# Substitutions in a nanobody designed against a DUF5678 protein

The starting design was a 122-residue nanobody, modelled with its CDR3 loop along a strand of a DUF5678 domain-containing protein from Cyanobacteriota. All structures and binding effects here were computed rather than measured, and they may be mistaken.

Target sequence: MSKLMTFEEMKQLYPGEWLLIAYKNLDEQMQVIDGEVLAHSADQSDIYEVLSSIPEQPLAIEYVGKFTLVKSISRTC

Starting nanobody: QVQLVESGGGLVQAGGSLRLSCAASGFTVSDSLMAWFRRAPGKEREFVAAIVGDDGRTFYTDSVKGRFTISRDHAKNTVSLQMNSLRPEDTAVYYCAAGLRTREYSYVLQYWGQGTRVTVSA

Here is the predicted structure of the unmutated complex.
């Protein structure tokens, strides 16, 4: 239906943003395969403000990096 | 194997305080998104507060800002909600929820406790 989006599409559409996702499918490592993006913002706090008004459903909160957040190894300090 | 167990609910008069605790097993609280939600009678479950992973940033719904404080204790693997200046509208079953980290900055909210009841009398 409209708004169902793969995580790869989300990365292309929303680089550098936090996403609130109503996920549909998860892989074996519990990573989002696809879902509906309910909110997106460069500011993480905006996600939690939206969360206050979201009906009960399967949810994920994800940051998508500008290029590849997976390569952001610096958090391993 | 993942479990969340809430405790600390009860009856309290308006203006009073209560501290909820959520004991986590099967994962590390400090790596996770930890949150409190609540369900008032006849309503859907609503977000109350969260404390998130790496840097421990906190987020609150507007109606509890300045009154509630979420915190975590790495050594005990618990998350707590200190509730001050309680009002009758805070009456609800409070649920602890966890989003385990699945990739860097990725939290899938999938684990929920059974809830602890808080009643605030006028």
């Amino acid at each position: 239906m409209s708004k169902l989006m793969t995580f790869e599409e989300m990365k292309q559409l929303y680089p550098g943003e936090w996403l609130l996702i109503a996920y549909k499918n998860l892989d074996e490592q519990m990573q989002v395969i696809d879902g509906e993006v309910l909110a997106h913002s460069a500011d993480q706090s905006d996600i939690y403000e939206v969360l206050s008004s979201i009906p009960e459903q399967p949810l994920a909160i994800e940051y998508v990096g500008k290029f590849t957040l997976v390569k952001s190894i610096s958090r391993t300090c | 194997q993942v479990q969340l167990v809430e405790s600390g609910g009860g009856l309290v008069q308006a203006g009073g305080s209560l501290r909820l605790s959520c004991a986590a097993s099967g994962f590390t609280v400090s790596d996770s998104l930890m949150a409190w939600f609540r369900r008032a009678p006849g309503k859907e479950r609503e977000f109350v507060a969260a404390i998130v992973g790496d840097d421990g940033r906190t987020f609150y719904t507007d109606s509890v800002k300045g009154r509630f404080t979420i915190s975590r204790d790495h050594a005990k693997n618990t998350v707590s909600l200190q509730m001050n200046s309680l009002r009758p509208e805070d009456t609800a079953v409070y649920y602890c929820a966890a989003g385990l980290r699945t990739r860097e900055y990725s939290y899938v909210l999938q684990y929920w406790g059974q809830g602890t009841r808080v009643t605030v009398s006028a």

Numbering runs sequentially along each chain, without an antibody scheme. In CDR3, binder Y105, Y107 and L109 made backbone hydrogen bonds with target Y63, I61 and L59, as neighbouring strands do in a sheet. Binder L33, F47, A50, V52 and F59 gathered around Y48 on a target helix, while framework residues R39 and R45 formed salt bridges with target E56.

## Design 1: D54->F, S106->Y, Y107->M

Binder D54 had no stable contact, S106 hydrogen-bonded to target E62, and Y107 paired with the backbone of target I61. The binder with these substitutions was predicted to bind far less avidly than the starting design. No reliable pose emerged. A bulky tyrosine may not have fitted where serine met target E62, although that substitution was not isolated.

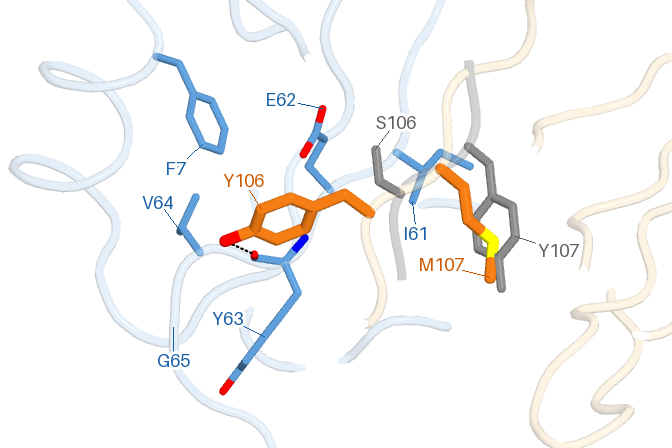
S106->Y and Y107->M are shown near target I61, E62 and Y63, with old side chains gray, new ones orange and target residues blue. The close-ups each come from a single predicted structure, whose polar contacts are dashed; the discussion ignores those that don't recur across predictions.

## Design 2: F59->S, R101->Q, T102->L

Binder F59 lay against target Q44, S45 and Y48, T102 touched target M30, and R101 had no lasting partner. For this combination, predicted binding was much lower, and the nanobody could not be placed confidently. Serine lacks the broad ring that covered the helix, a plausible contributor.

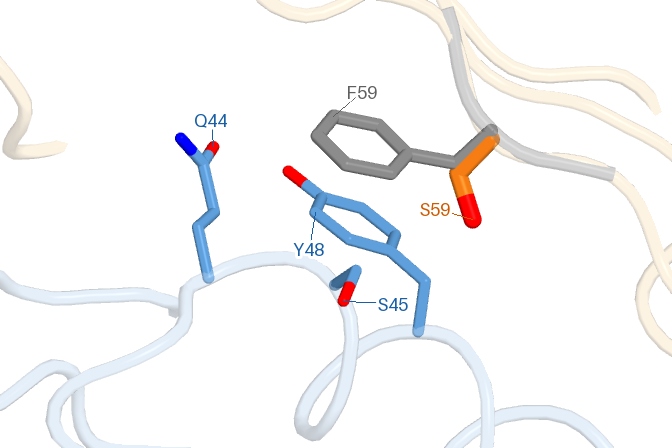
F59->S is overlaid on the earlier pose beside target Q44, S45 and Y48.

## Design 3: D54->S

Binder D54, in CDR2, made no persistent contact. Modelled binding under D54->S was essentially preserved, and the starting design remained the current lead. Serine found no partner either, suggesting that this position contributed little.

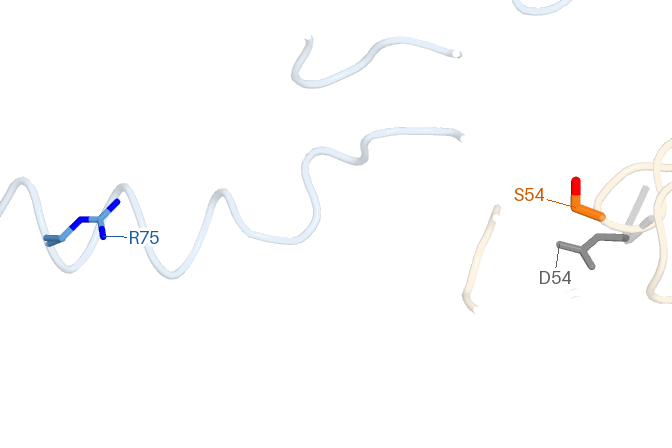
D54->S is shown with target R75.

## Design 4: L33->E, V52->T, D54->Q, Q110->I

Binder L33 touched target Y48 and I61, V52 touched target Y48, Q110 touched target M30, and D54 was unengaged. Together, these changes sharply decreased predicted affinity and left the pose uncertain. Placing charged and polar groups around target Y48 may have been costly, since burying them strips away their water.

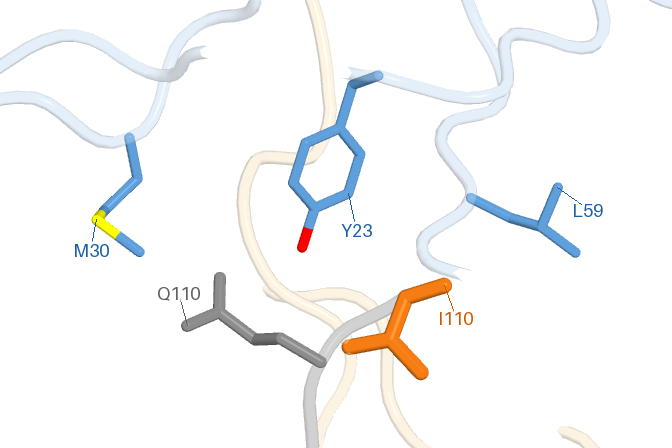
Q110->I is overlaid on the earlier pose near target Y23, M30 and L59.

## Design 5: D55->E, L109->I, Q110->A

Binder D55 lacked a stable contact, L109 paired with the backbone of target L59, and Q110 rested on target M30. This variant showed a predicted gain in affinity and became the current lead, carrying all three substitutions forward.

Binder E55 stayed free, I109 kept the backbone bond, and A110 only grazed target M30. Elsewhere, binder R103 lost its packing against target F7 and its salt bridge to target E62. These contacts did not explain the gain, though isoleucine's preference for strand conformations may have helped.

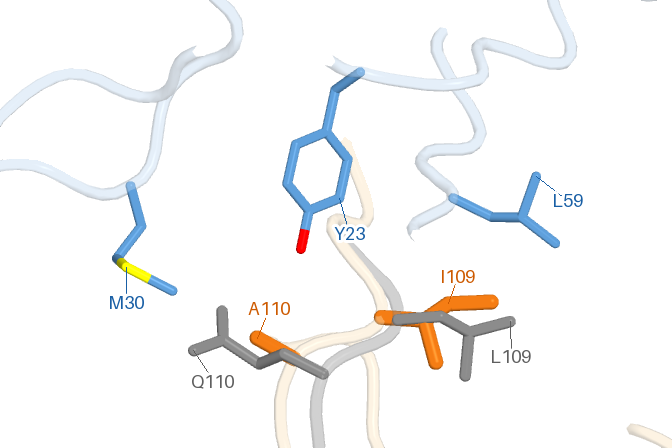
L109->I and Q110->A are shown with target Y23, M30 and L59.

## Design 6: R57->G, F59->L, S106->A

Binder R57 brushed target Q44 and S45, F59 covered those residues and target Y48, and S106 bonded to target E62. The resulting binder was expected to bind far less avidly than the current lead, and it had no dependable pose. Losing the aromatic ring or the serine hydroxyl could have mattered, as could the flexibility added by glycine.

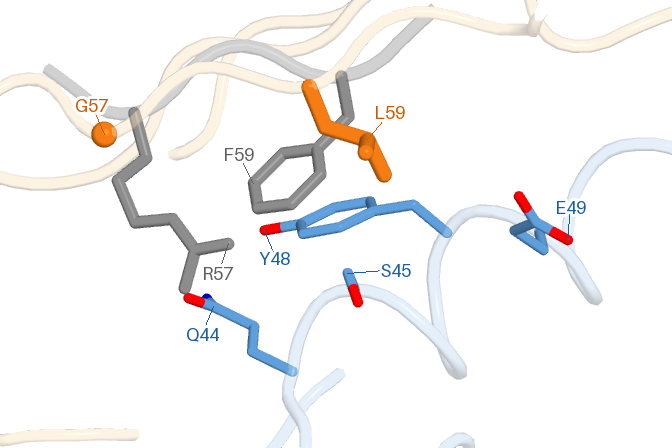
F59->L and R57->G are shown with target Q44, S45, Y48 and E49.

## Design 7: Y111->M

Binder Y111, at the end of CDR3, had no steady partner. For Y111->M, computed binding was lower. Methionine made no lasting contact, and binder R103 even regained its interactions with target F7 and E62, so the contacts left the loss unexplained. Perhaps tyrosine supported the loop's shape.

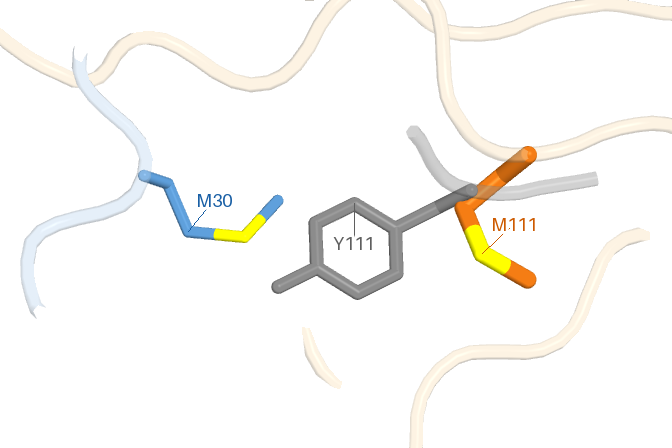
Y111->M is shown with target M30.

## Design 8: V108->A

Binder V108 sat against target Y23, L26 and A60. Predicted binding under V108->A was improved, and this design became the current lead.

Alanine still touched target Y23 and L26, but no longer A60. Meanwhile, binder I109 gained a backbone hydrogen bond to target Y23, and binder Y111 settled against target M30. The smaller side chain probably let this stretch of CDR3 seat more closely, so that trimming one residue benefited its neighbours.

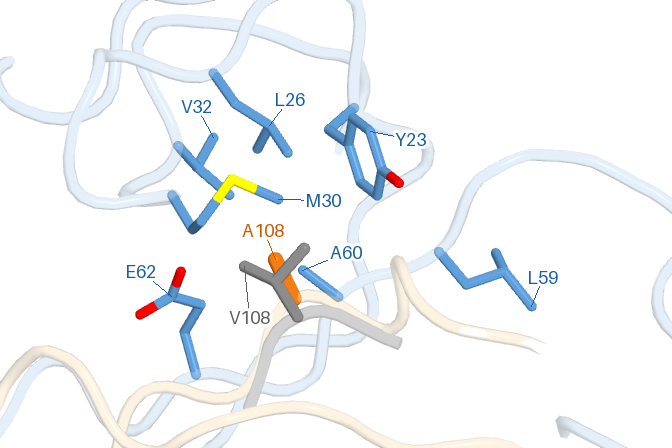
V108->A is shown among target Y23, L26, M30 and A60.

## Design 9: V52->Y, F59->H, A108->M

Binder V52 and F59 both contacted target Y48, while A108 faced target Y23 and L26. These substitutions greatly decreased modelled affinity, and no convincing complex was obtained. The larger residues at binder positions 52 and 108 may have crowded both patches, and histidine offered a smaller, more polar ring than phenylalanine.

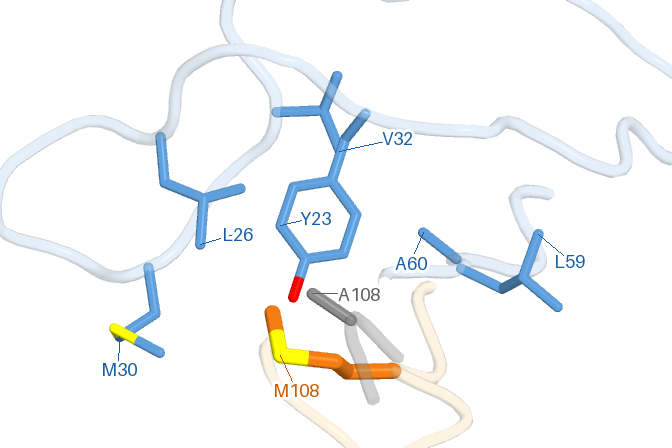
A108->M is shown among target Y23, L26, M30 and A60.

## Design 10: L33->Q, R103->E, Y105->G, Y111->L

Binder L33 touched target Y48 and I61, R103 engaged target F7 and Q31, Y105 lay against target W18 and Y63, and Y111 met target M30. The variant showed a large predicted loss in affinity, with its placement unresolved. Glutamate at binder position 103 might have repelled target E62, and glycine might have loosened the paired strand, but their effects could not be separated.

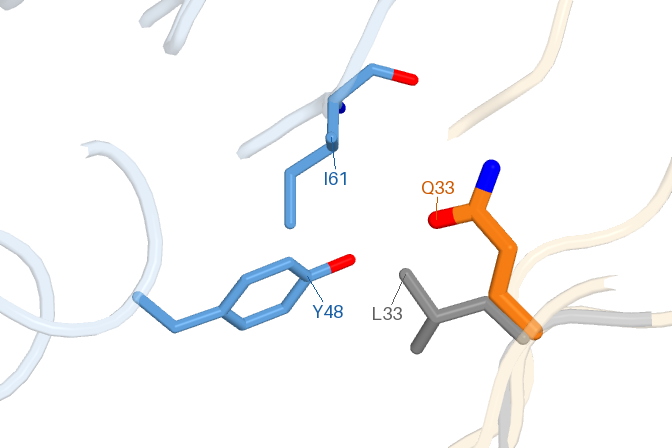
L33->Q is overlaid on the earlier pose beside target Y48 and I61.

## Design 11: E55->S, R57->Q, F59->M

In the binder's CDR2, E55 was free, R57 grazed target Q44, and F59 covered target Q44, S45 and Y48. This binder was predicted to bind far less avidly than the current lead and lacked a trustworthy pose. F59 was the only substantial contact altered, suggesting that flexible methionine was a poor replacement for a flat ring.

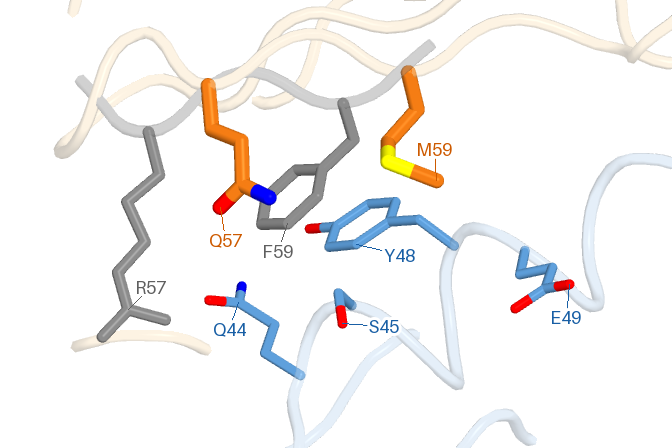
F59->M and R57->Q are shown with target Q44, S45, Y48 and E49.

## Design 12: T102->K, R103->G, Y107->F

Binder T102 touched target M30 and Q31, R103 lay against target F7 and hydrogen-bonded to target Q31, and Y107 paired with target I61. For this set, computed binding was much lower.

Binder K102 added packing and a hydrogen bond to the backbone of target Q29, and F107 kept the strand pairing. However, G103 barely reached target Q31, and binder E44 lost its packing against target E56. Removing the arginine plausibly cost more than the lysine supplied.

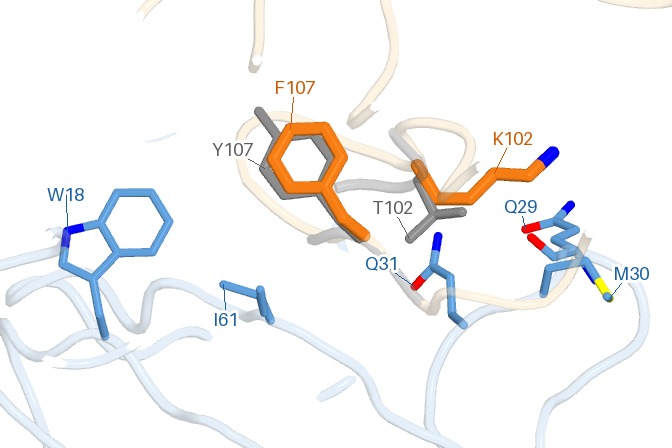
T102->K and Y107->F are shown with target W18, Q29, M30, Q31 and I61.

## Design 13: A110->W

Binder A110 lightly touched target Y23, L26 and M30. Predicted binding under A110->W was severely impaired. Tryptophan packed against target M30, but binder L33 lost contact with target I61, and binder E44 lost its hydrogen bond and packing with target E56. The large ring probably shifted the nanobody, gaining a local contact at the expense of distant ones.

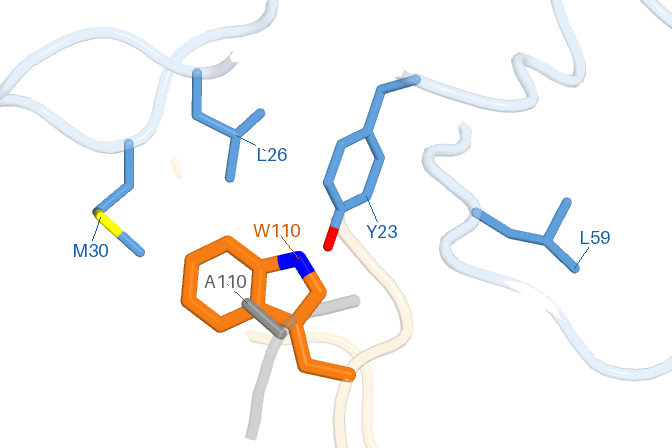
A110->W is shown with target Y23, L26, M30 and L59.

## Design 14: D54->S, E55->D, T102->V, I109->L

Binder D54 and E55 were unengaged, T102 touched target M30 and Q31, and I109 hydrogen-bonded to target Y23 and L59. These changes strongly decreased predicted affinity.

Binder S54 stayed free, D55 brushed target Q44, and V102 retained threonine's contacts. Binder L109 kept the bond to target L59 but lost that to Y23. This hinted that isoleucine positioned the backbone better, although so modest a difference did not fully explain the drop.

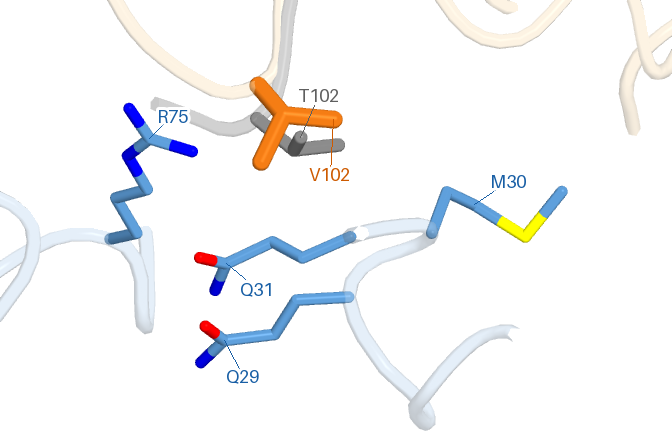
T102->V is shown with target Q29, M30 and Q31.

## Design 15: F59->T, Y105->I, A108->V, Y111->I

Binder F59 covered the target helix, Y105 met target W18 and Y63, A108 faced target Y23 and L26, and Y111 touched target M30. This variant showed a large computed loss in affinity and no reliable pose. It reversed the favorable V108->A substitution and removed aromatic surface, either of which could have contributed.

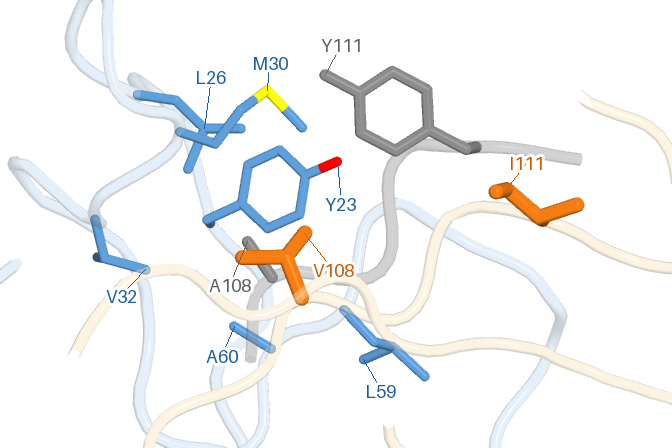
A108->V and Y111->I are shown with target Y23, L26, M30 and A60.

## Design 16: D54->S, R101->Q, T102->P, Y105->N

Binder D54 and R101 had no stable partners, and T102 touched target M30 and Q31. Binder Y105 lay against target W18 and Y63, pairing with the latter's backbone. The binder with these substitutions was predicted to bind more avidly than the current lead, and replaced it.

Binder S54 and Q101 remained free, P102 rested on target Q29 and Q31, and N105 preserved tyrosine's contacts. Binder L33 lost its contact with target I61. Proline may have stiffened the loop in a suitable shape, but no single substitution could be credited.

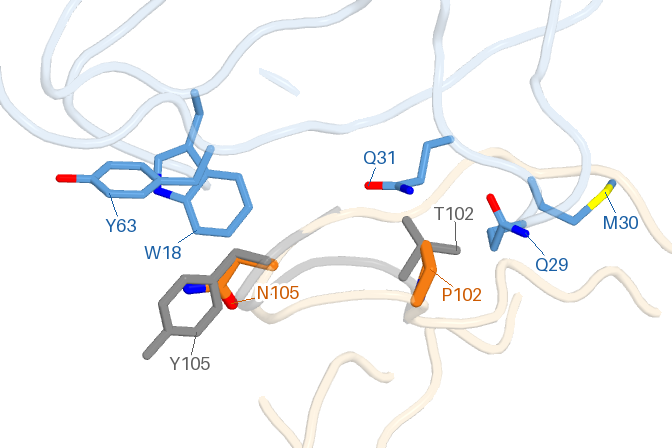
Y105->N and T102->P are shown with target W18, Q29, Q31 and Y63.

## The final design

Design 16 was the best overall, with a confidently modelled interface and far better predicted binding than the start. It carried D54->S, D55->E, R101->Q, T102->P, Y105->N, V108->A, L109->I and Q110->A.

Final sequence: QVQLVESGGGLVQAGGSLRLSCAASGFTVSDSLMAWFRRAPGKEREFVAAIVGSEGRTFYTDSVKGRFTISRDHAKNTVSLQMNSLRPEDTAVYYCAAGLQPRENSYAIAYWGQGTRVTVSA

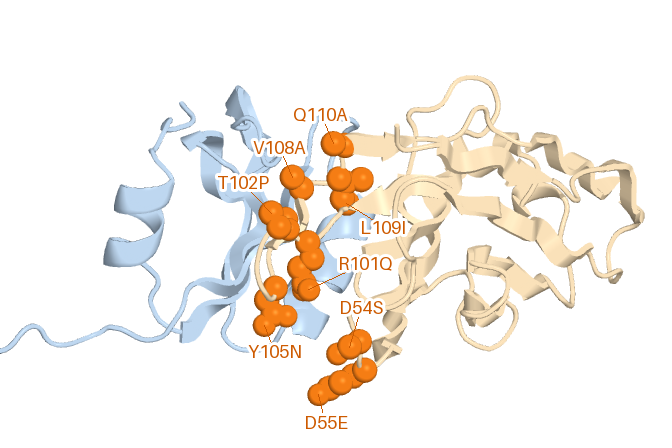
The final complex is shown with the target pale blue, the binder pale orange and side chains that differ from the start as orange spheres.

## What this target wants from a binder

The predictions favored a CDR3 whose backbone at positions 105, 107 and 109 paired with target Y63, I61 and L59. Near target Y23, L26 and M30, single substitutions supported small side chains at binder positions 108 and 110, and tyrosine over methionine at 111. Binder P102, N105 and I109 were favored only in combinations. The best design also kept binder R103 and S106 as charged and polar partners for target E62.

Around target Y48, the predictions favored retaining the binder's hydrophobic L33 and V52 and aromatic F59. Every design replacing any of them fared far worse, though always alongside other substitutions. Binder F47 and A50 in that cluster, and R39 and R45 opposite target E56, were never varied.

The modelling argued against extra bulk at binder positions 108 and 110 and, less directly, against polar groups around target Y48 or removal of binder R103. It favored a close fit across the whole interface over added contacts at any one residue.